Scientist: The target is an EthD domain-containing protein.

Target sequence: MTIRLLCFIKRLPGVSFEDFDHHWKNTHGRLVMTLSPIVEGRIKYIQLHCNAQSNALLQSATLPVMAYDGIAEFHAETVEEVLEMFGSKEYQEKVAFDEAALGFDRMAVQVMVGESHIPEPATK

Starting minibinder: LNKKALGLNKKQEAVLDKTMEKFRKMFPDYSEIFKDEGLSEKEQLDAGAMAFRRAMNYYAAENGFAVQDAAALDRLARDLVRELMQ

All structures and effects here are computed rather than measured, with each outcome drawn from comparing predicted interfaces.

The first change is D to L at binder position 29, in helix 1, where the aspartate lies against target L31. Is this variant predicted to retain less affinity than the starting design?

Colleague: No, it is predicted to hold more, and becomes the baseline. Leucine keeps the L31 contact and also reaches target K94. A nonpolar side chain probably suits that leucine and the lysine's hydrocarbon stem better than a carboxylate does.

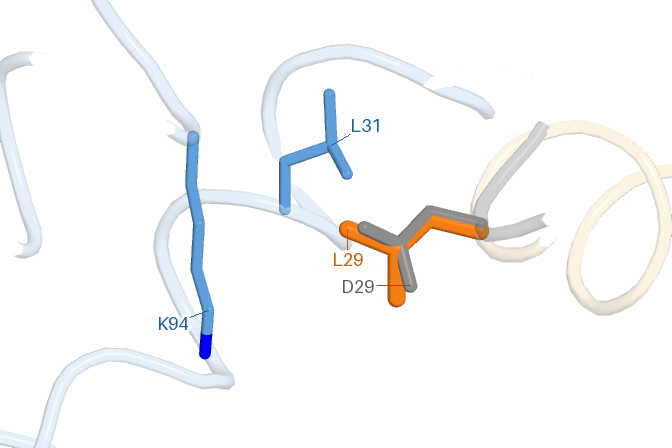
D to L at position 29 beside target L31 and K94, with the old side chain gray, the new one orange and target residues blue. Dashes in these pictures mark polar contacts in a single prediction; a bond that most other predictions lack is treated as absent in the text.

Scientist: Next is M to K at position 50, in helix 2, where methionine touches target D19. Would you classify its predicted effect as affinity-enhancing, affinity-reducing or neutral?

Colleague: Neutral, so M50 stays. Lysine forms a salt bridge with D19, but the attraction may only repay the cost of drawing both charges away from water.

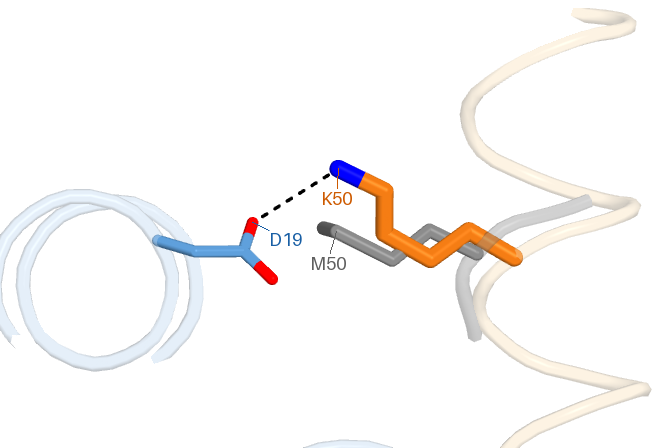
M to K at position 50, with target D19.

Scientist: Binder Y58, in helix 2, rests against target L12, A100 and R106, and hydrogen-bonds to R106. How is predicted binding affected by Y to F there?

Colleague: It isn't, really, and Y58 stays. Phenylalanine loses the hydrogen bond and L12 but still meets A100 and R106, suggesting that the hydroxyl adds little.

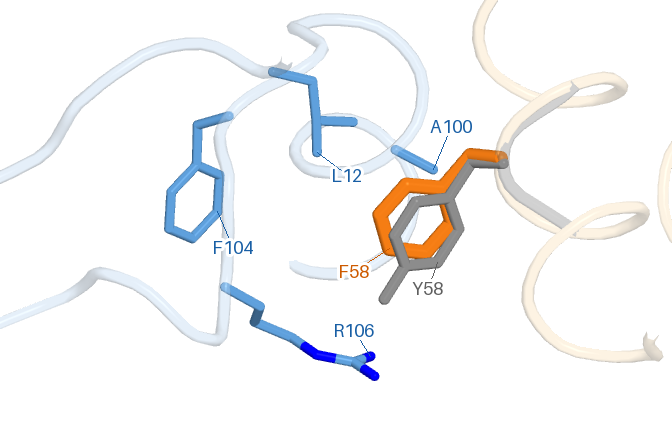
Y to F at position 58, with target L12, A100, F104 and R106.

Scientist: Now take F to K at position 23 with R to P at position 54. In helix 1, F23 touches target F97; in helix 2, R54 contacts target A101 and forms a salt bridge with D19. Is less affinity expected than for the baseline?

Colleague: Yes, far less, and both changes are dropped. The binder can't be placed reliably on the target. Lysine may spoil an aromatic contact and proline may break the helix, but their effects can't be separated.

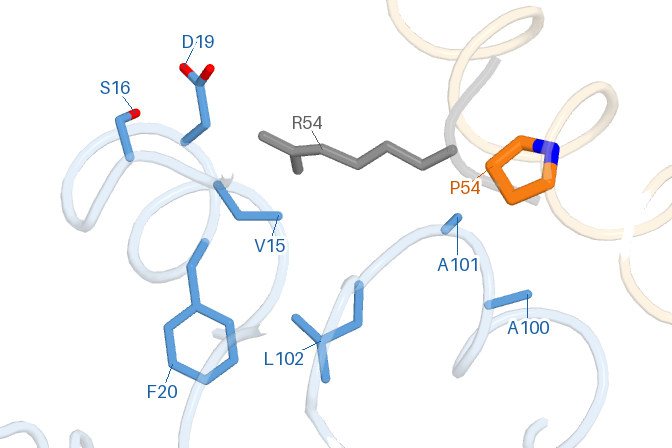
R to P at position 54, with target residues including D19, A101 and L102.

Scientist: How would you classify E to D at position 62? That helix 2 glutamate forms a salt bridge with target R106.

Colleague: Neutral for predicted affinity, so E62 remains. Aspartate makes the same bridge, presumably because the flexible arginine accommodates a shorter partner.

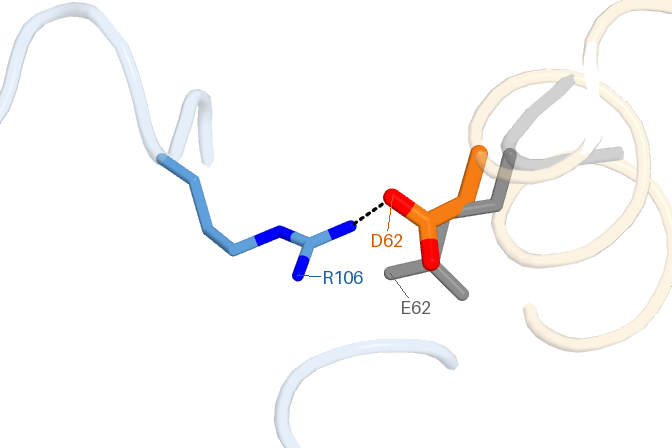
E to D at position 62, with target R106.

Scientist: In helix 1, Y30 nestles against target T27, F97 and D98 and hydrogen-bonds to D98, while binder D36 touches target R30 in a salt bridge. How is binding affected by Y to W at position 30 plus D to N at position 36?

Colleague: Very negatively, in the prediction, and neither is kept. No trustworthy bound arrangement emerges. Tryptophan may be too bulky for the site, and asparagine lacks the charge for the bridge, so either could be responsible.

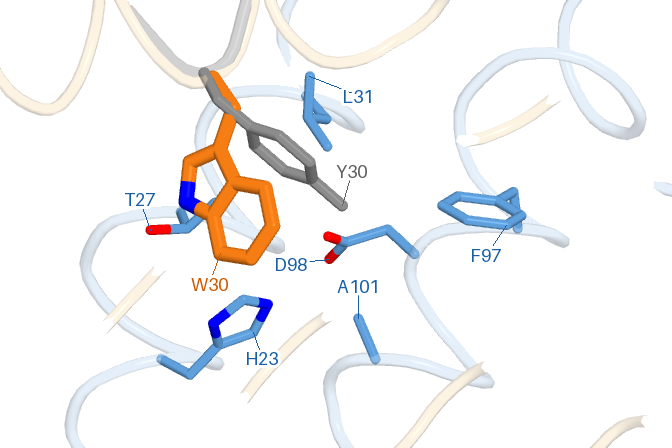
Y to W at position 30, with target residues including T27, F97 and D98.

Scientist: Binder Y59, in helix 2, lies against target F97 and A100. Does Y to A at position 59 leave less predicted affinity?

Colleague: Yes, much less, so Y59 stays. Alanine makes no lasting target contact, and binder A55 also loses target A100. The large ring probably both covers this nonpolar patch and helps seat the helix.

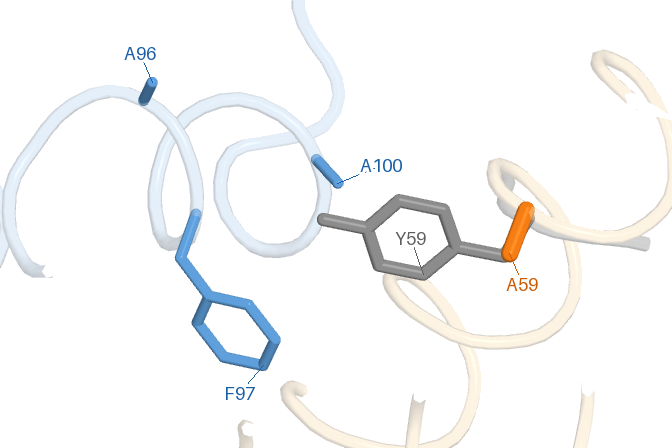
Y to A at position 59, with target A96, F97 and A100.

Scientist: Classify A to V at position 51 with A to E at position 71. In helix 2, A51 only grazes target H23 and A101; binder A71, in helix 3, has no consistent target contact.

Colleague: Neutral for expected affinity, leaving the baseline unchanged. Valine settles against A101, while glutamate finds no partner. The added packing may be too small to matter.

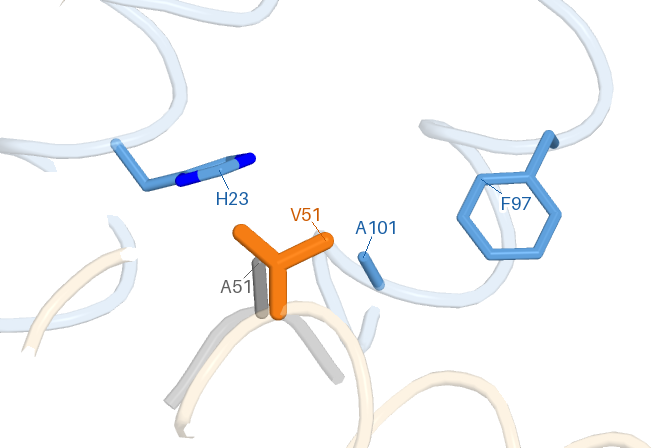
A to V at position 51, with target H23, F97 and A101.

Scientist: What happens to binding with E to P at position 37 and A to P at position 55? In helix 1, E37 hydrogen-bonds to target H22 and touches N26. In helix 2, A55 sits against target F97, A100 and A101.

Colleague: It is predicted to weaken, so both are discarded. P55 keeps alanine's contacts, but P37 merely brushes target R30. Binder I33 gains a backbone hydrogen bond to that arginine, while binder Y30 loses F97 and binder Y59 loses A100. Either proline could distort its helix and shift those rings.

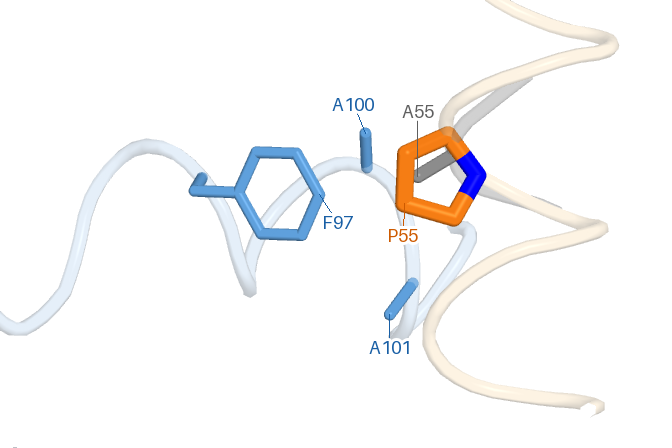
A to P at position 55, with target F97, A100 and A101.

Scientist: Does A to S at position 55 alone, replacing the methyl against target F97, A100 and A101, retain less affinity than the baseline?

Colleague: Yes, it is predicted to retain far less, and A55 stays. Serine hydrogen-bonds to the backbone of A101 but gives up the packing, and binder Y30 loses F97. One hydrogen bond apparently can't compensate for putting a hydroxyl in this snug nonpolar spot.

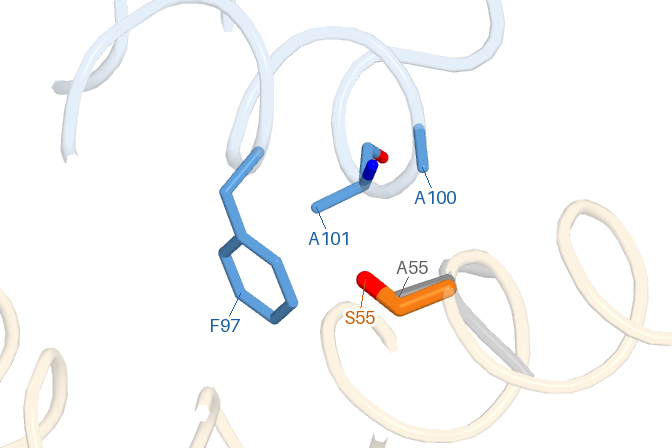
A to S at position 55, with target F97, A100 and A101.

Scientist: And how do you classify A to T at position 55, starting from those same alanine contacts?

Colleague: Affinity-reducing in the prediction, so it is set aside. Threonine touches target F97 and A100, but binder Y30 loses F97 and binder Y59 loses A100. Its methyl may preserve packing that serine can't. Still, every replacement here is larger than alanine and accompanies lost tyrosine packing, which suggests there is little room.

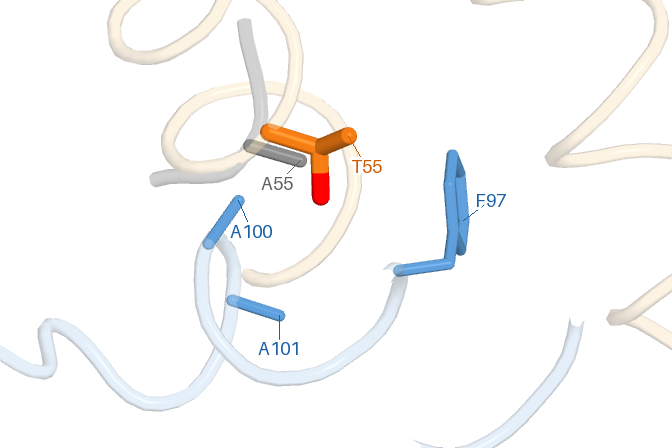
A to T at position 55, with target F97, A100 and A101.

Scientist: In helix 1, M26 contacts target L31, K94 and F97, and binder E37 has its hydrogen bond to target H22 and contact with N26. How is binding affected by M to H at position 26 with E to M at position 37?

Colleague: Positively, by prediction, and this becomes the baseline, with L29 retained. Histidine keeps L31 and F97 and hydrogen-bonds to the backbone of K94. Methionine lies along target N26 and R30. Meanwhile, binder L29 loses target L31, and binder D36 stops packing against target R30. The new hydrogen bond, the methionine packing or both could explain the gain.

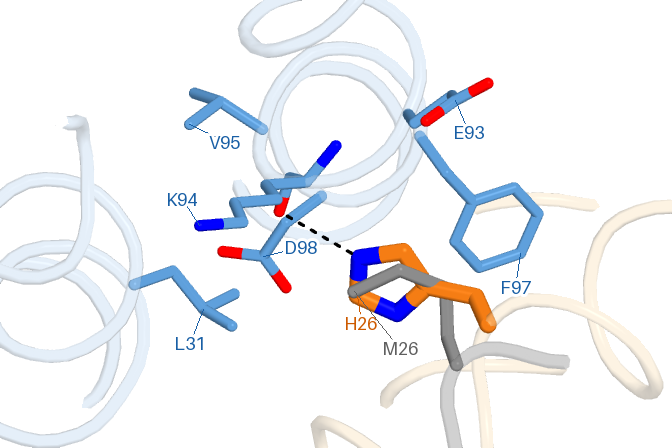
M to H at position 26, with target residues including L31, K94 and F97.

Scientist: Binder M56, in helix 2, has no stable contact with the target. Does M to F at position 56 retain less affinity than this new baseline?

Colleague: No, about the same is predicted, and M56 stays. Phenylalanine doesn't engage the target either. Binder E62 loses its bridge to target R106, apparently at little cost.

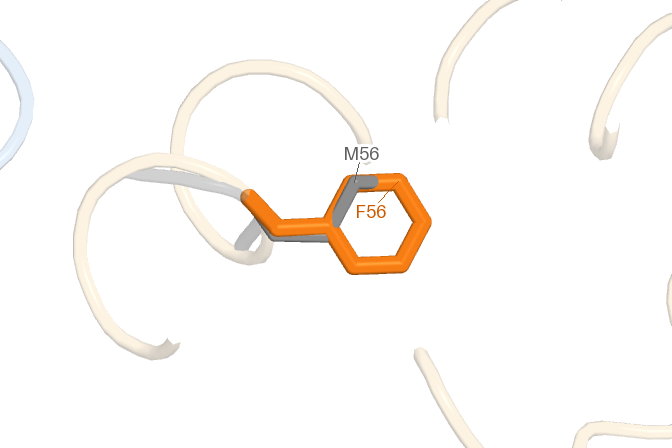
M to F at position 56, with no target residue near enough to draw.

Scientist: Classify Y to K at position 30 with M to Q at position 50. The tyrosine touches target T27, F97 and D98 and hydrogen-bonds to D98; in this baseline, binder M50 has no persistent target contact.

Colleague: Strongly affinity-reducing, as modelled, so neither carries forward. Lysine forms a salt bridge with D98 without the ring's packing, and glutamine just skims target D19. Binder H26 loses its bond to target K94, and binder I33 loses target T27. The missing ring is the likelier cause, though this pair alone can't establish that.

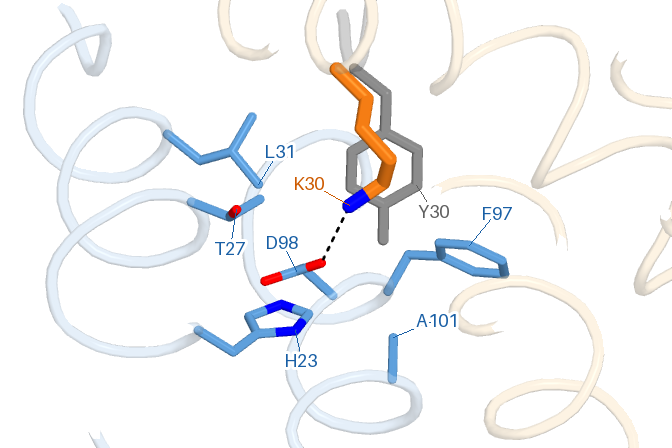
Y to K at position 30, with target residues including T27, F97 and D98.

Scientist: How is binding affected when that same M to Q at position 50 comes with E to W at position 62, replacing the salt-bridge partner of target R106?

Colleague: Hardly at all in the prediction, so the baseline stands. Glutamine again skims target D19, and tryptophan finds no steady partner. The bridge seems dispensable, and tolerance of Q50 here points to the lysine as the previous variant's problem.

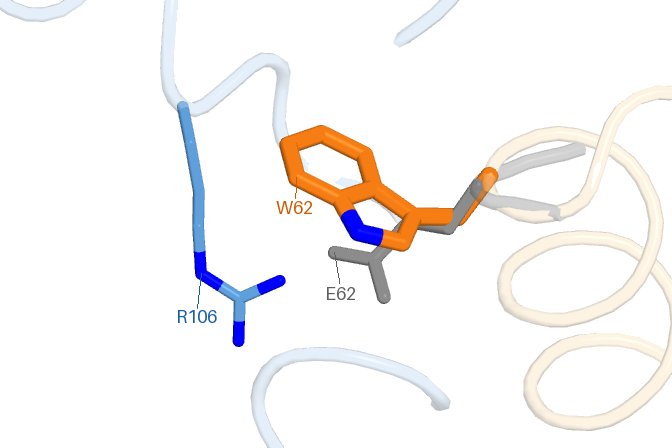
E to W at position 62, with target R106.

Scientist: Take Y to R at position 30 alone, replacing the ring against target T27, F97 and D98. Is less affinity expected?

Colleague: Yes, far less, and Y30 stays. Arginine forms a salt bridge with D98 but doesn't reproduce the packing. Binder L29 regains target L31, and binder R54 trades hydrogen bonds to the backbone of target A101 and L102 for a bridge to D19. Charge pairing seems a poor substitute for tyrosine's fit.

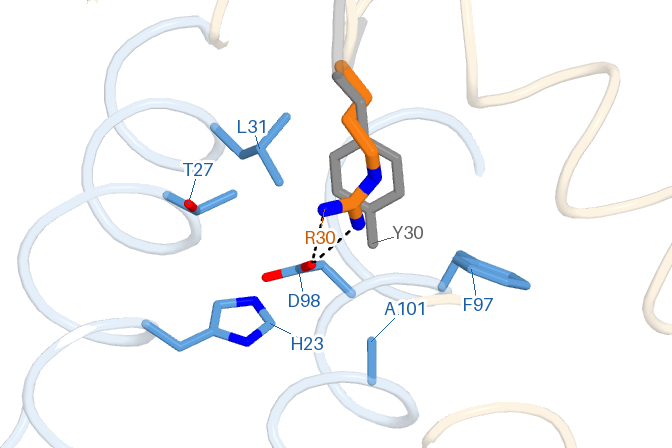
Y to R at position 30, with target residues including T27, F97 and D98.

Scientist: Which class fits Y to E at position 30, starting from the same ring contacts and hydrogen bond to target D98?

Colleague: Sharply affinity-reducing, by prediction, so Y30 again remains. Glutamate touches target T27 but brings negative charge close to D98. Binder H26 loses its bond to target K94 and binder M37 loses target R30, although binder L29 regains target L31. Repulsion probably contributes, but positive residues also fare badly, so losing tyrosine's shape and hydroxyl looks like the shared cause.

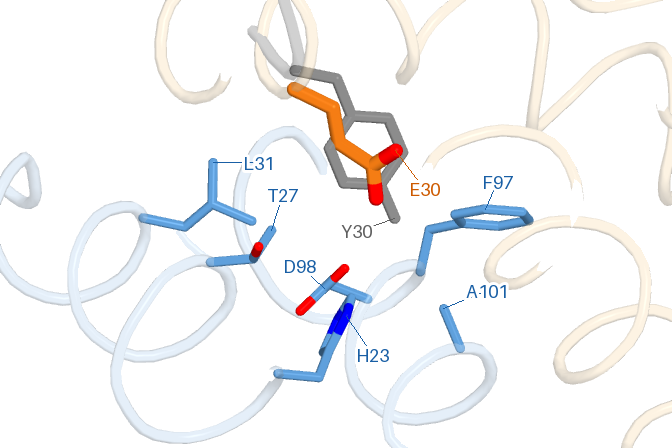
Y to E at position 30, with target residues including T27, F97 and D98.

Scientist: How is binding affected by L to D at position 29 with M to E at position 37, restoring two starting residues? The leucine currently touches target K94, and the methionine touches target N26 and R30.

Colleague: Negatively, as computed, so neither is adopted. Aspartate contacts target L31, and glutamate hydrogen-bonds to target H22. Binder H26 shifts its packing from target L31 to K94, and its hydrogen bond from the backbone of K94 to that of E93. Binder R54 loses its bond to target L102. Nonpolar side chains seem preferable at one or both positions, perhaps partly by keeping H26 in place.

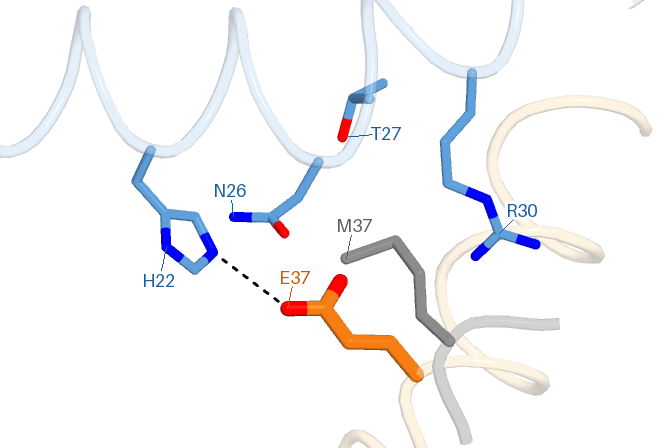
M to E at position 37, with target H22, N26, T27 and R30.

Scientist: Which design comes out best overall?

Colleague: The one combining M to H at position 26, D to L at position 29 and E to M at position 37. It is predicted to bind better than the start, with a confidently modelled interface.

Final sequence: LNKKALGLNKKQEAVLDKTMEKFRKHFPLYSEIFKDMGLSEKEQLDAGAMAFRRAMNYYAAENGFAVQDAAALDRLARDLVRELMQ

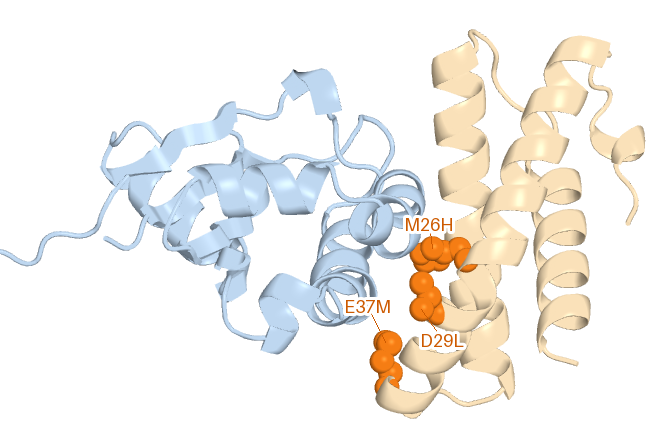
The whole final complex, with the target pale blue, the binder pale orange and side chains that differ from the start as orange spheres.

Scientist: So what does this target want from a binder?

Colleague: The predictions favor close packing around target F97, A100 and A101. On the binder, that means tyrosine at 30, hydrogen-bonded to target D98, a small alanine at 55, and a large ring such as tyrosine at 59. Binder K22 and F23 also flank F97, and binder R54 holds the backbone of target A101 and L102, though none of these three is changed alone.

Along helix 1, the predictions favor leucine at 29 and the combination of histidine at 26 with methionine at 37. Binder positions 50, 51, 56, 58, 62 and 71 tolerate the replacements tried, and the salt bridges from 50 and 62 seem to add little. The predictions argue against charge at 30, polar or larger residues at 55, and trimming 59 to alanine. Tryptophan at 30, lysine at 23 and prolines in the contacting helices also look risky, although that evidence comes only from paired changes.